Client: This site on a bacterial DUF503 domain-containing protein mixes acidic strand residues with a tyrosine and the greasy side of a helix. How does a nanobody satisfy charged and nonpolar groups so close together?

The target sequence: MHVGTCEIRLRLHQIDSLKAKRGICKSLVAQLRNRFNVSVSEVEHLDSKEYLGLGIGSVSSSKAVIDQSFMRILEVLSDDRRFEVEDYAQTYL

The starting nanobody: QVQLQESGGGSVQPGGSLTLSCAASGYTDDILITGWFRQAPGKENEGVAAIISSGIVITYADSVKGRFTISRDNAKDTVYLRMNSLKPEDTAIYYCASRPPGSRLGSEYDYWGQGTQVTVSS

Folding the sequences together gives this model.
Amino acid sequence: MHVGTCEIRLRLHQIDSLKAKRGICKSLVAQLRNRFNVSVSEVEHLDSKEYLGLGIGSVSSSKAVIDQSFMRILEVLSDDRRFEVEDYAQTYL
Amino acid sequence: QVQLQESGGGSVQPGGSLTLSCAASGYTDDILITGWFRQAPGKENEGVAAIISSGIVITYADSVKGRFTISRDNAKDTVYLRMNSLKPEDTAIYYCASRPPGSRLGSEYDYWGQGTQVTVSS
């Protein structure tokens, strides 16, 4: 059994309020949960209008499956015009 | 251990181009992210661009967007920085650095090259 985690810092493009950020965050978390077999939430920068910190976890019998999911998630995030991926970290337990 | 070696630095006139290379050797499984950094005289070290070992580009500094391109050749364990439309303000020592899996966000980069000088002057 493999358990992998990644952390992603997103830099938001000029949003007006924390309410608007939380809307982006809720939409994004729902999209990721629906498209990928992962656990995901905001875990850092909760009070920032400039940043959104995602924590993501996945379990599989295959490390390659976890890796593919994280890379596909990064591709989805990199194509989104509302923010940019600013940093990435990954670990296996 | 990971060893990083930069090459491709030199002197150019404003508007010129250079391509830097960062060749990795040793235990390259310990590389998750490779970044380019630069340090101008009397300035702090500045992040320029970063790329994940899968080839996904993370970010560019705002000052270089549209002019610089980071890329990776997976077969050669080599990361490149193509620098176009160079300006005098791009003059610096350029370093490549890598960060392993298992680090936290915002962690320092673990492995650093020795640097290559880029000079842009008329």

Consultant: It has to cover nonpolar surface without leaving buried polar groups unpartnered. All structures and binding effects here are computed estimates, untested by experiment. Numbering runs sequentially along each chain, with no antibody scheme, and every replacement is in the binder.

Client: The first variant has tryptophan in place of Leu32 and valine in place of Ile33, in CDR1. Both old residues touch target Tyr88, and Leu32 also reaches Ala89 and Gln90. Does it outperform the starting design?

Consultant: No, it is predicted to underperform badly. No reliable binding arrangement emerges. Tryptophan may be too bulky against the strand, or valine too short.

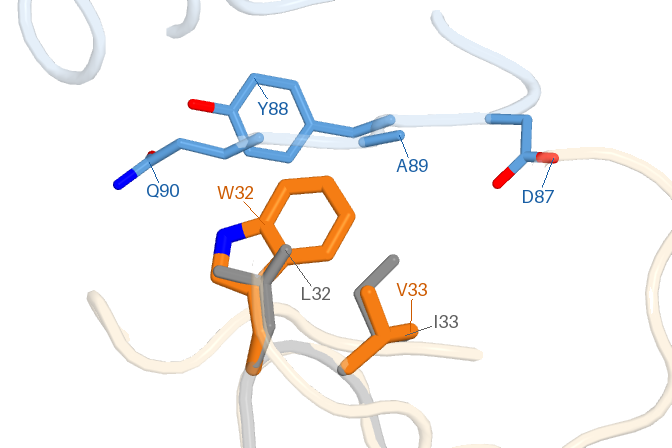
Tryptophan in place of Leu32 and valine in place of Ile33, overlaid on the earlier pose by target Tyr88, Ala89 and Gln90, with old side chains gray, new ones orange and target residues blue. Only one of the repeated predictions is pictured each time, with dashes for its possible hydrogen bonds; only those that persist from model to model count as bonds in the text.

Client: Take valine in place of Ile56 and proline in place of Leu105. In CDR2, Ile56 meets the target's helix at Met71, Leu74 and Glu75. In CDR3, Leu105 spans target Glu7, Ile8, Asp87, Tyr88 and Ala89. Is this a downgrade?

Consultant: Yes, a predicted downgrade. Val56 only grazes target Leu74, and Pro105 loses Ile8 and Tyr88. Both shorter side chains probably bury less nonpolar surface.

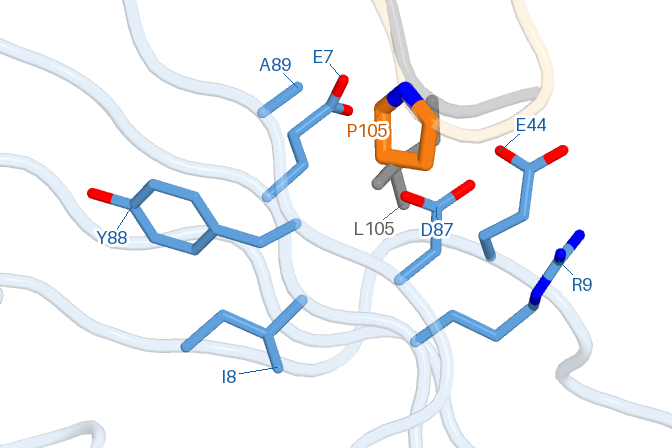
Proline in place of Leu105, near target Glu7, Asp87 and Ala89.

Client: How does phenylalanine in place of both Leu32 and Leu105, which share target Tyr88 and Ala89, alter the interaction?

Consultant: The modelled interaction is greatly diminished, with no dependable pose. A rigid ring may not fit at one or both positions.

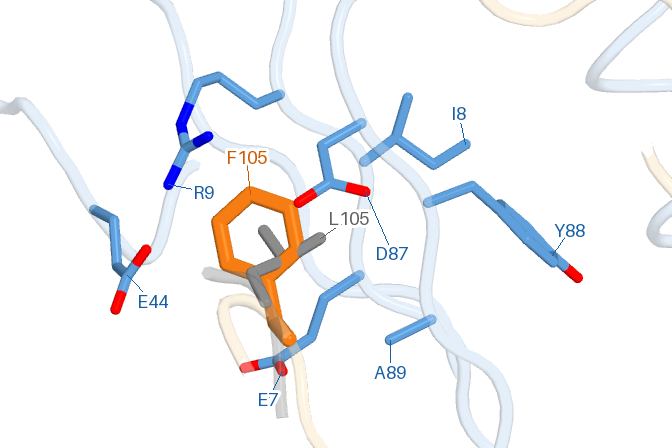
Phenylalanine in place of Leu105, with target Glu7, Ile8, Tyr88 and Ala89.

Client: Consider valine in place of Ser103, which brushes target Ala89, Gln90 and Thr91, and isoleucine in place of the strand-spanning Leu105. How is the favourability of binding affected?

Consultant: It is predicted to go up, making this the running best. Val103 stays peripheral, while Ile105 keeps leucine's partners and adds target Arg9. Broader coverage of the strands may help, though neither replacement is isolated.

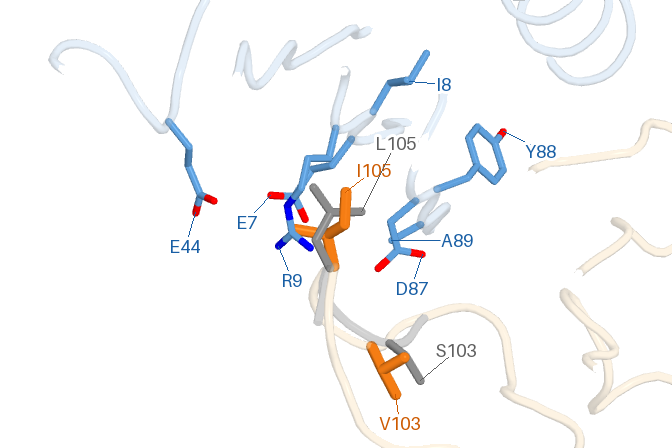
Isoleucine in place of Leu105 and valine in place of Ser103, near target Glu7, Arg9 and Ala89.

Client: With alanine in place of Leu32, on the target's strand, and threonine in place of Ile56, on its helix, is binding tighter than for the running best?

Consultant: No, it is expected to be far looser, and the binder finds no convincing position. Both replacements remove hydrocarbon, plausibly weakening two anchors together.

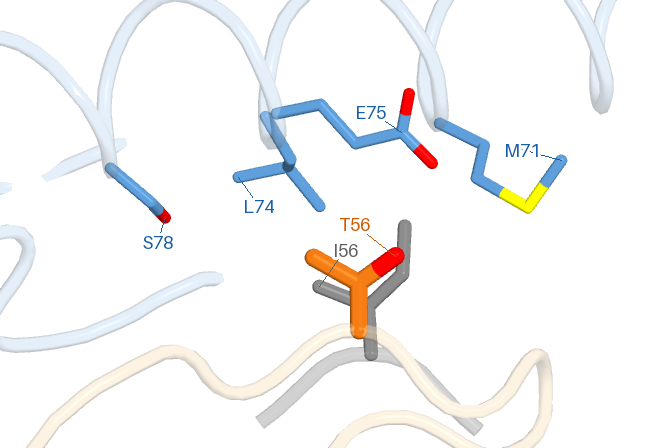
Threonine in place of Ile56, with target Met71, Leu74 and Glu75.

Client: In CDR2, Ile52 rests against target Met71 and Tyr88, while Val57 skims Ser78. Does valine in place of Ile52, with proline in place of Val57, outperform the running best?

Consultant: It does in the prediction, and both are carried forward. Val52 keeps only target Met71, Pro57 still skims Ser78, and binder Ile105 loses target Tyr88. These contacts do not explain the gain. Proline may steady the loop.

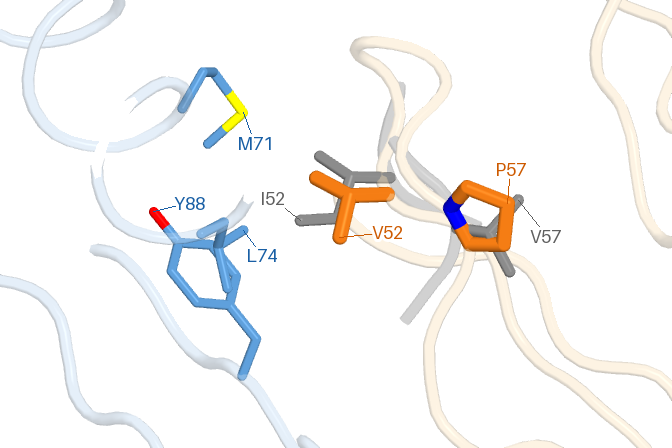
Valine in place of Ile52 and proline in place of Val57, with target Met71, Leu74 and Tyr88.

Client: Binder Gly102 forms a backbone hydrogen bond with target Gln90. Ile105 now bonds through its backbone to target Glu7 and lies against Glu7, Ile8, Arg9 and Asp87. Is leucine in place of Gly102, with lysine in place of Ile105, a downgrade?

Consultant: Yes, a severe one by the computation, with no trustworthy pose. Lysine might suit the acids, but it would also neighbour target Arg9. Leucine could separately hinder a backbone shape that glycine allows.

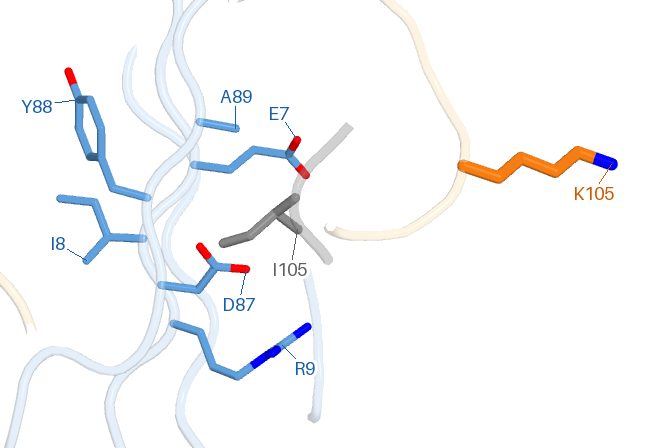
Lysine in place of Ile105, overlaid on the earlier pose by target Glu7, Arg9 and Asp87.

Client: What about valine in place of both Pro101, which just reaches target Gln90, and Ile105, on the strands?

Consultant: The predicted interaction is essentially unaltered, so the running best stays. Val101 meets target Tyr92. Val105 keeps the Glu7 hydrogen bond and trades Ile8 for Tyr88 and Ala89. Gains and losses may cancel.

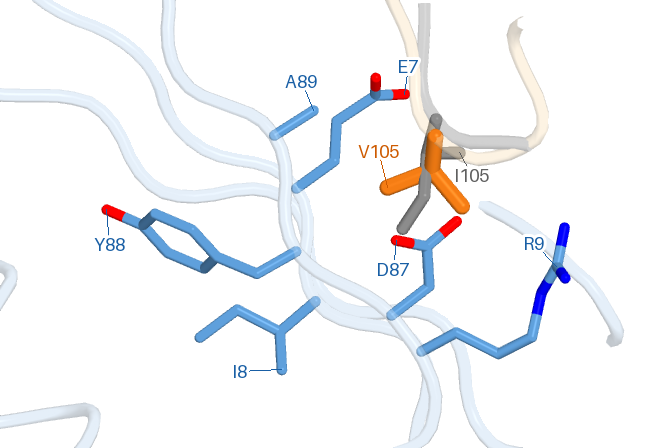
Valine in place of Ile105, among target Glu7, Arg9, Asp87 and Tyr88.

Client: Try methionine in place of Ile56, on the helix, and isoleucine in place of Thr59, which lies against target Glu86 and hydrogen-bonds to its backbone. What happens to favourability?

Consultant: It drops sharply in the model, and placement becomes uncertain. Isoleucine has no hydroxyl to offer the strand, and flexible methionine may fit the helix less snugly.

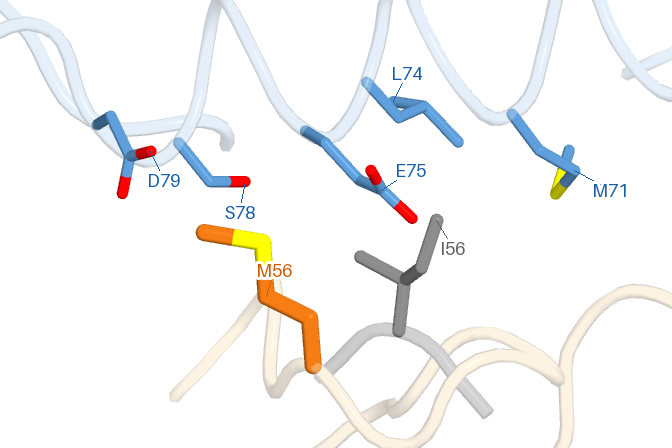
Methionine in place of Ile56, with target Met71, Leu74 and Glu75.

Client: Does leucine in place of both Val52, beside target Met71, and Ile105, over Glu7, Ile8, Arg9 and Asp87, bind more tightly?

Consultant: No, much less tightly, as predicted. Leu52 adds target Tyr88. Leu105 gains Tyr88 and Ala89 but loses Ile8, Arg9 and the Glu7 hydrogen bond. Binder Ile33 and Ile56 lose target Tyr88 and Leu74 respectively, and binder Asp62 nears the like-charged target Glu84. Leu52 may be wedging its neighbours away.

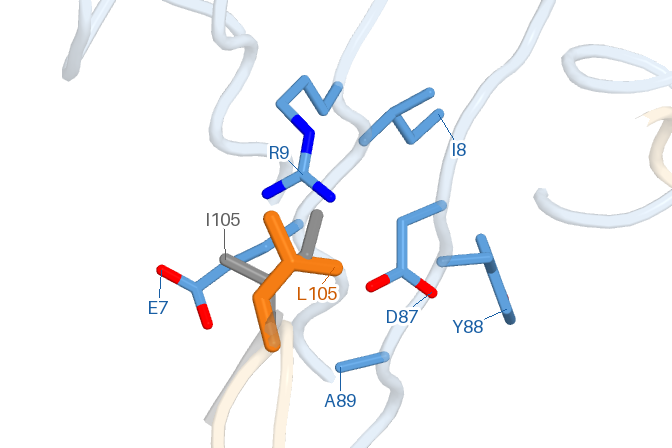
Leucine in place of Ile105, near target Glu7, Asp87, Tyr88 and Ala89.

Client: Now threonine in place of Val52, against target Met71, and valine in place of Pro57, near Ser78. Does that outperform the running best?

Consultant: No, it is computed to fall far short, without a credible pose. Threonine resembles valine in shape but brings a hydroxyl to nonpolar surroundings. Any stiffening from proline also disappears.

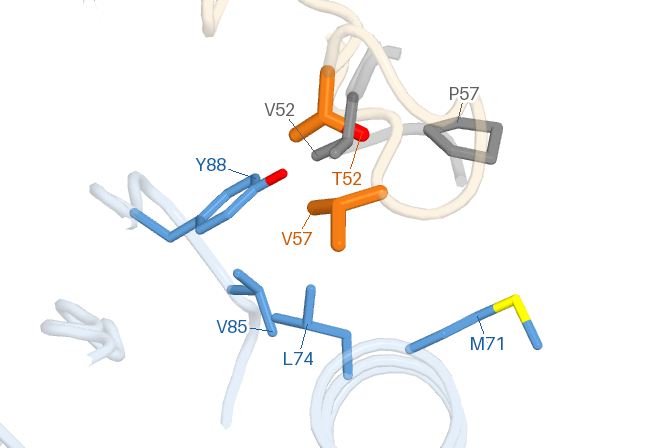
Valine in place of Pro57 and threonine in place of Val52, with target Met71, Leu74 and Tyr88.

Client: Binder Ile58 touches target Val85 and Asp87, and Gly102 bonds to Gln90. Is valine in place of Ile58, with serine in place of Gly102, a downgrade?

Consultant: Yes, a large predicted downgrade. Val58 swaps target Asp87 for Leu74, and Ser102 keeps the Gln90 bond. Binder Val103 gains target Thr91, while Ile105 gains Tyr88 but loses its Glu7 hydrogen bond. Those modest shifts hardly explain so large a drop.

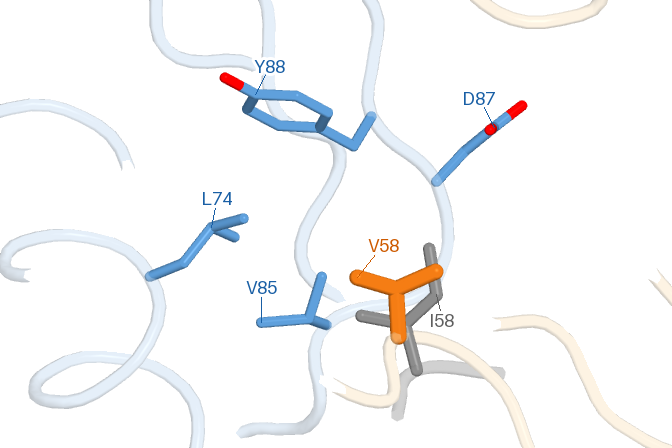
Valine in place of Ile58, near target Leu74, Val85 and Asp87.

Client: How does aspartate in place of Ile33, on target Tyr88, with serine in place of Ile56, on the helix, alter the interaction?

Consultant: It is heavily diminished in the prediction, and no clear pose remains. Small polar groups probably cover these surfaces poorly, and aspartate adds negative charge near an acidic strand.

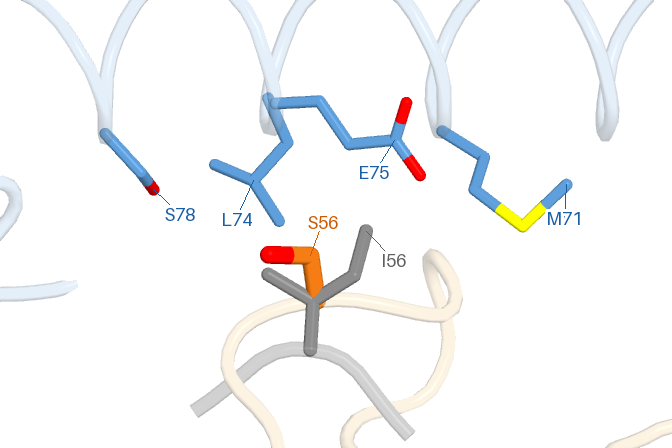
Serine in place of Ile56, with target Met71, Leu74 and Glu75.

Client: Binder Arg99 forms a salt bridge with target Asp87 and a hydrogen bond to the Tyr88 backbone. How does serine in place of Arg99, with valine in place of Leu32 on the same strand, affect favourability?

Consultant: It is expected to fall steeply, and the complex is poorly defined. Serine lacks arginine's charge and reach, while valine may cover less of the strand.

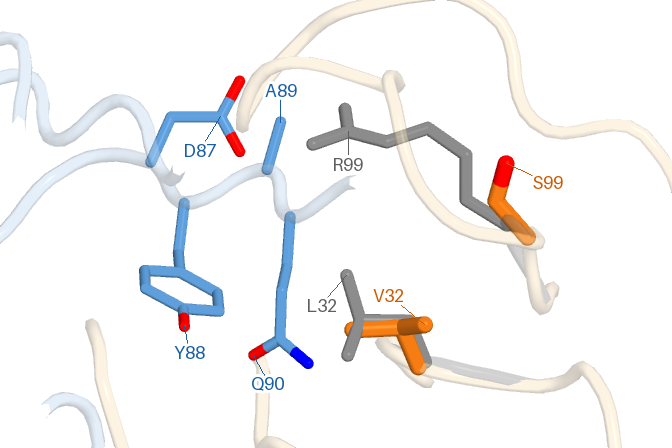
Valine in place of Leu32 and serine in place of Arg99, overlaid on the earlier pose by target Asp87, Tyr88 and Gln90.

Client: Does methionine in place of Leu32, by target Tyr88, with alanine in place of Ile105, by Glu7 and Arg9, tighten binding?

Consultant: No, modelled binding is much weaker. Met32 makes no consistent contact, and Ala105 keeps only target Asp87. Binder Ile31 meets target Asp67 and Met71, binder Asp30 approaches the like-charged Asp67, and binder Ile56 loses Met71. The nanobody appears to shift as its hold on the strands loosens.

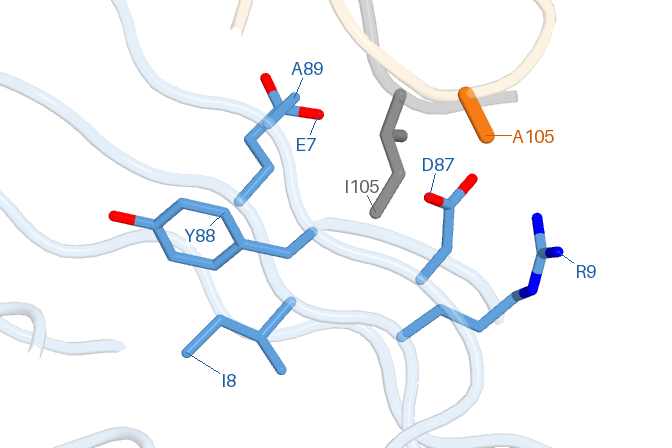
Alanine in place of Ile105, with target Glu7, Arg9 and Asp87.

Client: Take leucine in place of both Ile58, on target Val85 and Asp87, and Ile105, on Glu7, Ile8, Arg9 and Asp87. Does it outperform the running best?

Consultant: Yes, it is predicted to, and both are kept. Leu58 retains target Val85, and binder Thr59 gains a hydrogen bond to target Glu84. Leu105 loses the Glu7 hydrogen bond but keeps the packing and adds Tyr88 and Ala89. Since Leu105 fares poorly alongside Leu52, its value seems to depend on the fit of CDR2.

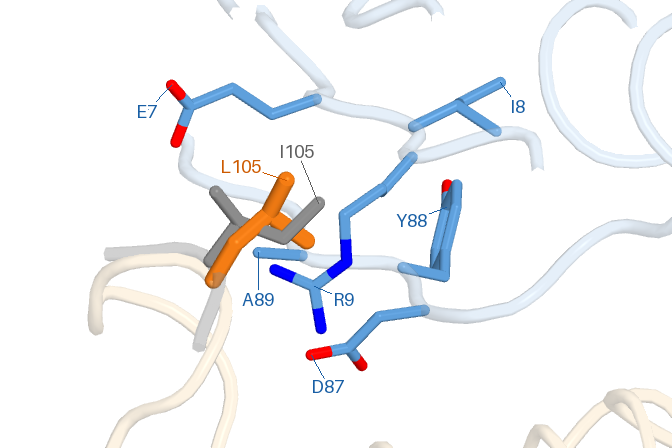
Leucine in place of Ile105, among target Glu7, Ile8, Arg9, Asp87, Tyr88 and Ala89.

Client: Which design is best overall?

Consultant: That one, with predicted binding far better than the start and a confidently modelled interface. It carries Val52, Pro57, Leu58 and Val103, with position 105 back at leucine.

Its sequence: QVQLQESGGGSVQPGGSLTLSCAASGYTDDILITGWFRQAPGKENEGVAAIVSSGIPLTYADSVKGRFTISRDNAKDTVYLRMNSLKPEDTAIYYCASRPPGVRLGSEYDYWGQGTQVTVSS

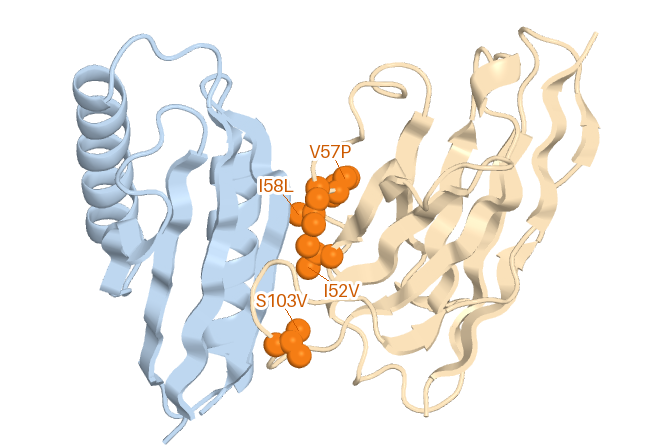
The final complex, with the target pale blue, the binder pale orange and side chains differing from the start as orange spheres.

Client: What does this target want from a binder?

Consultant: The predictions favor aliphatic side chains of closely matched size, although paired replacements leave individual preferences uncertain. Binder Leu32 and Ile33 cover target Tyr88. Binder Val52 and Ile56 meet the helix at Met71 and Leu74, Leu58 meets target Val85, and leucine or isoleucine at 105 spans the strands.

Polar partners surround that packing. Binder Arg99 pairs with target Asp87, Lys65 and Thr59 with target Glu84, Asp62 with target Arg11, and Arg104 with target Glu44. Binder Gly102 and Gly106 provide backbone hydrogen bonds to target Gln90 and Asp87.

The predictions argue against rings, charges or much smaller side chains at the nonpolar anchors, and against removing the polar groups of binder Arg99 or Thr59. Every variant altering binder Leu32, Ile56 or Gly102 fares worse in the models, so those are best left alone.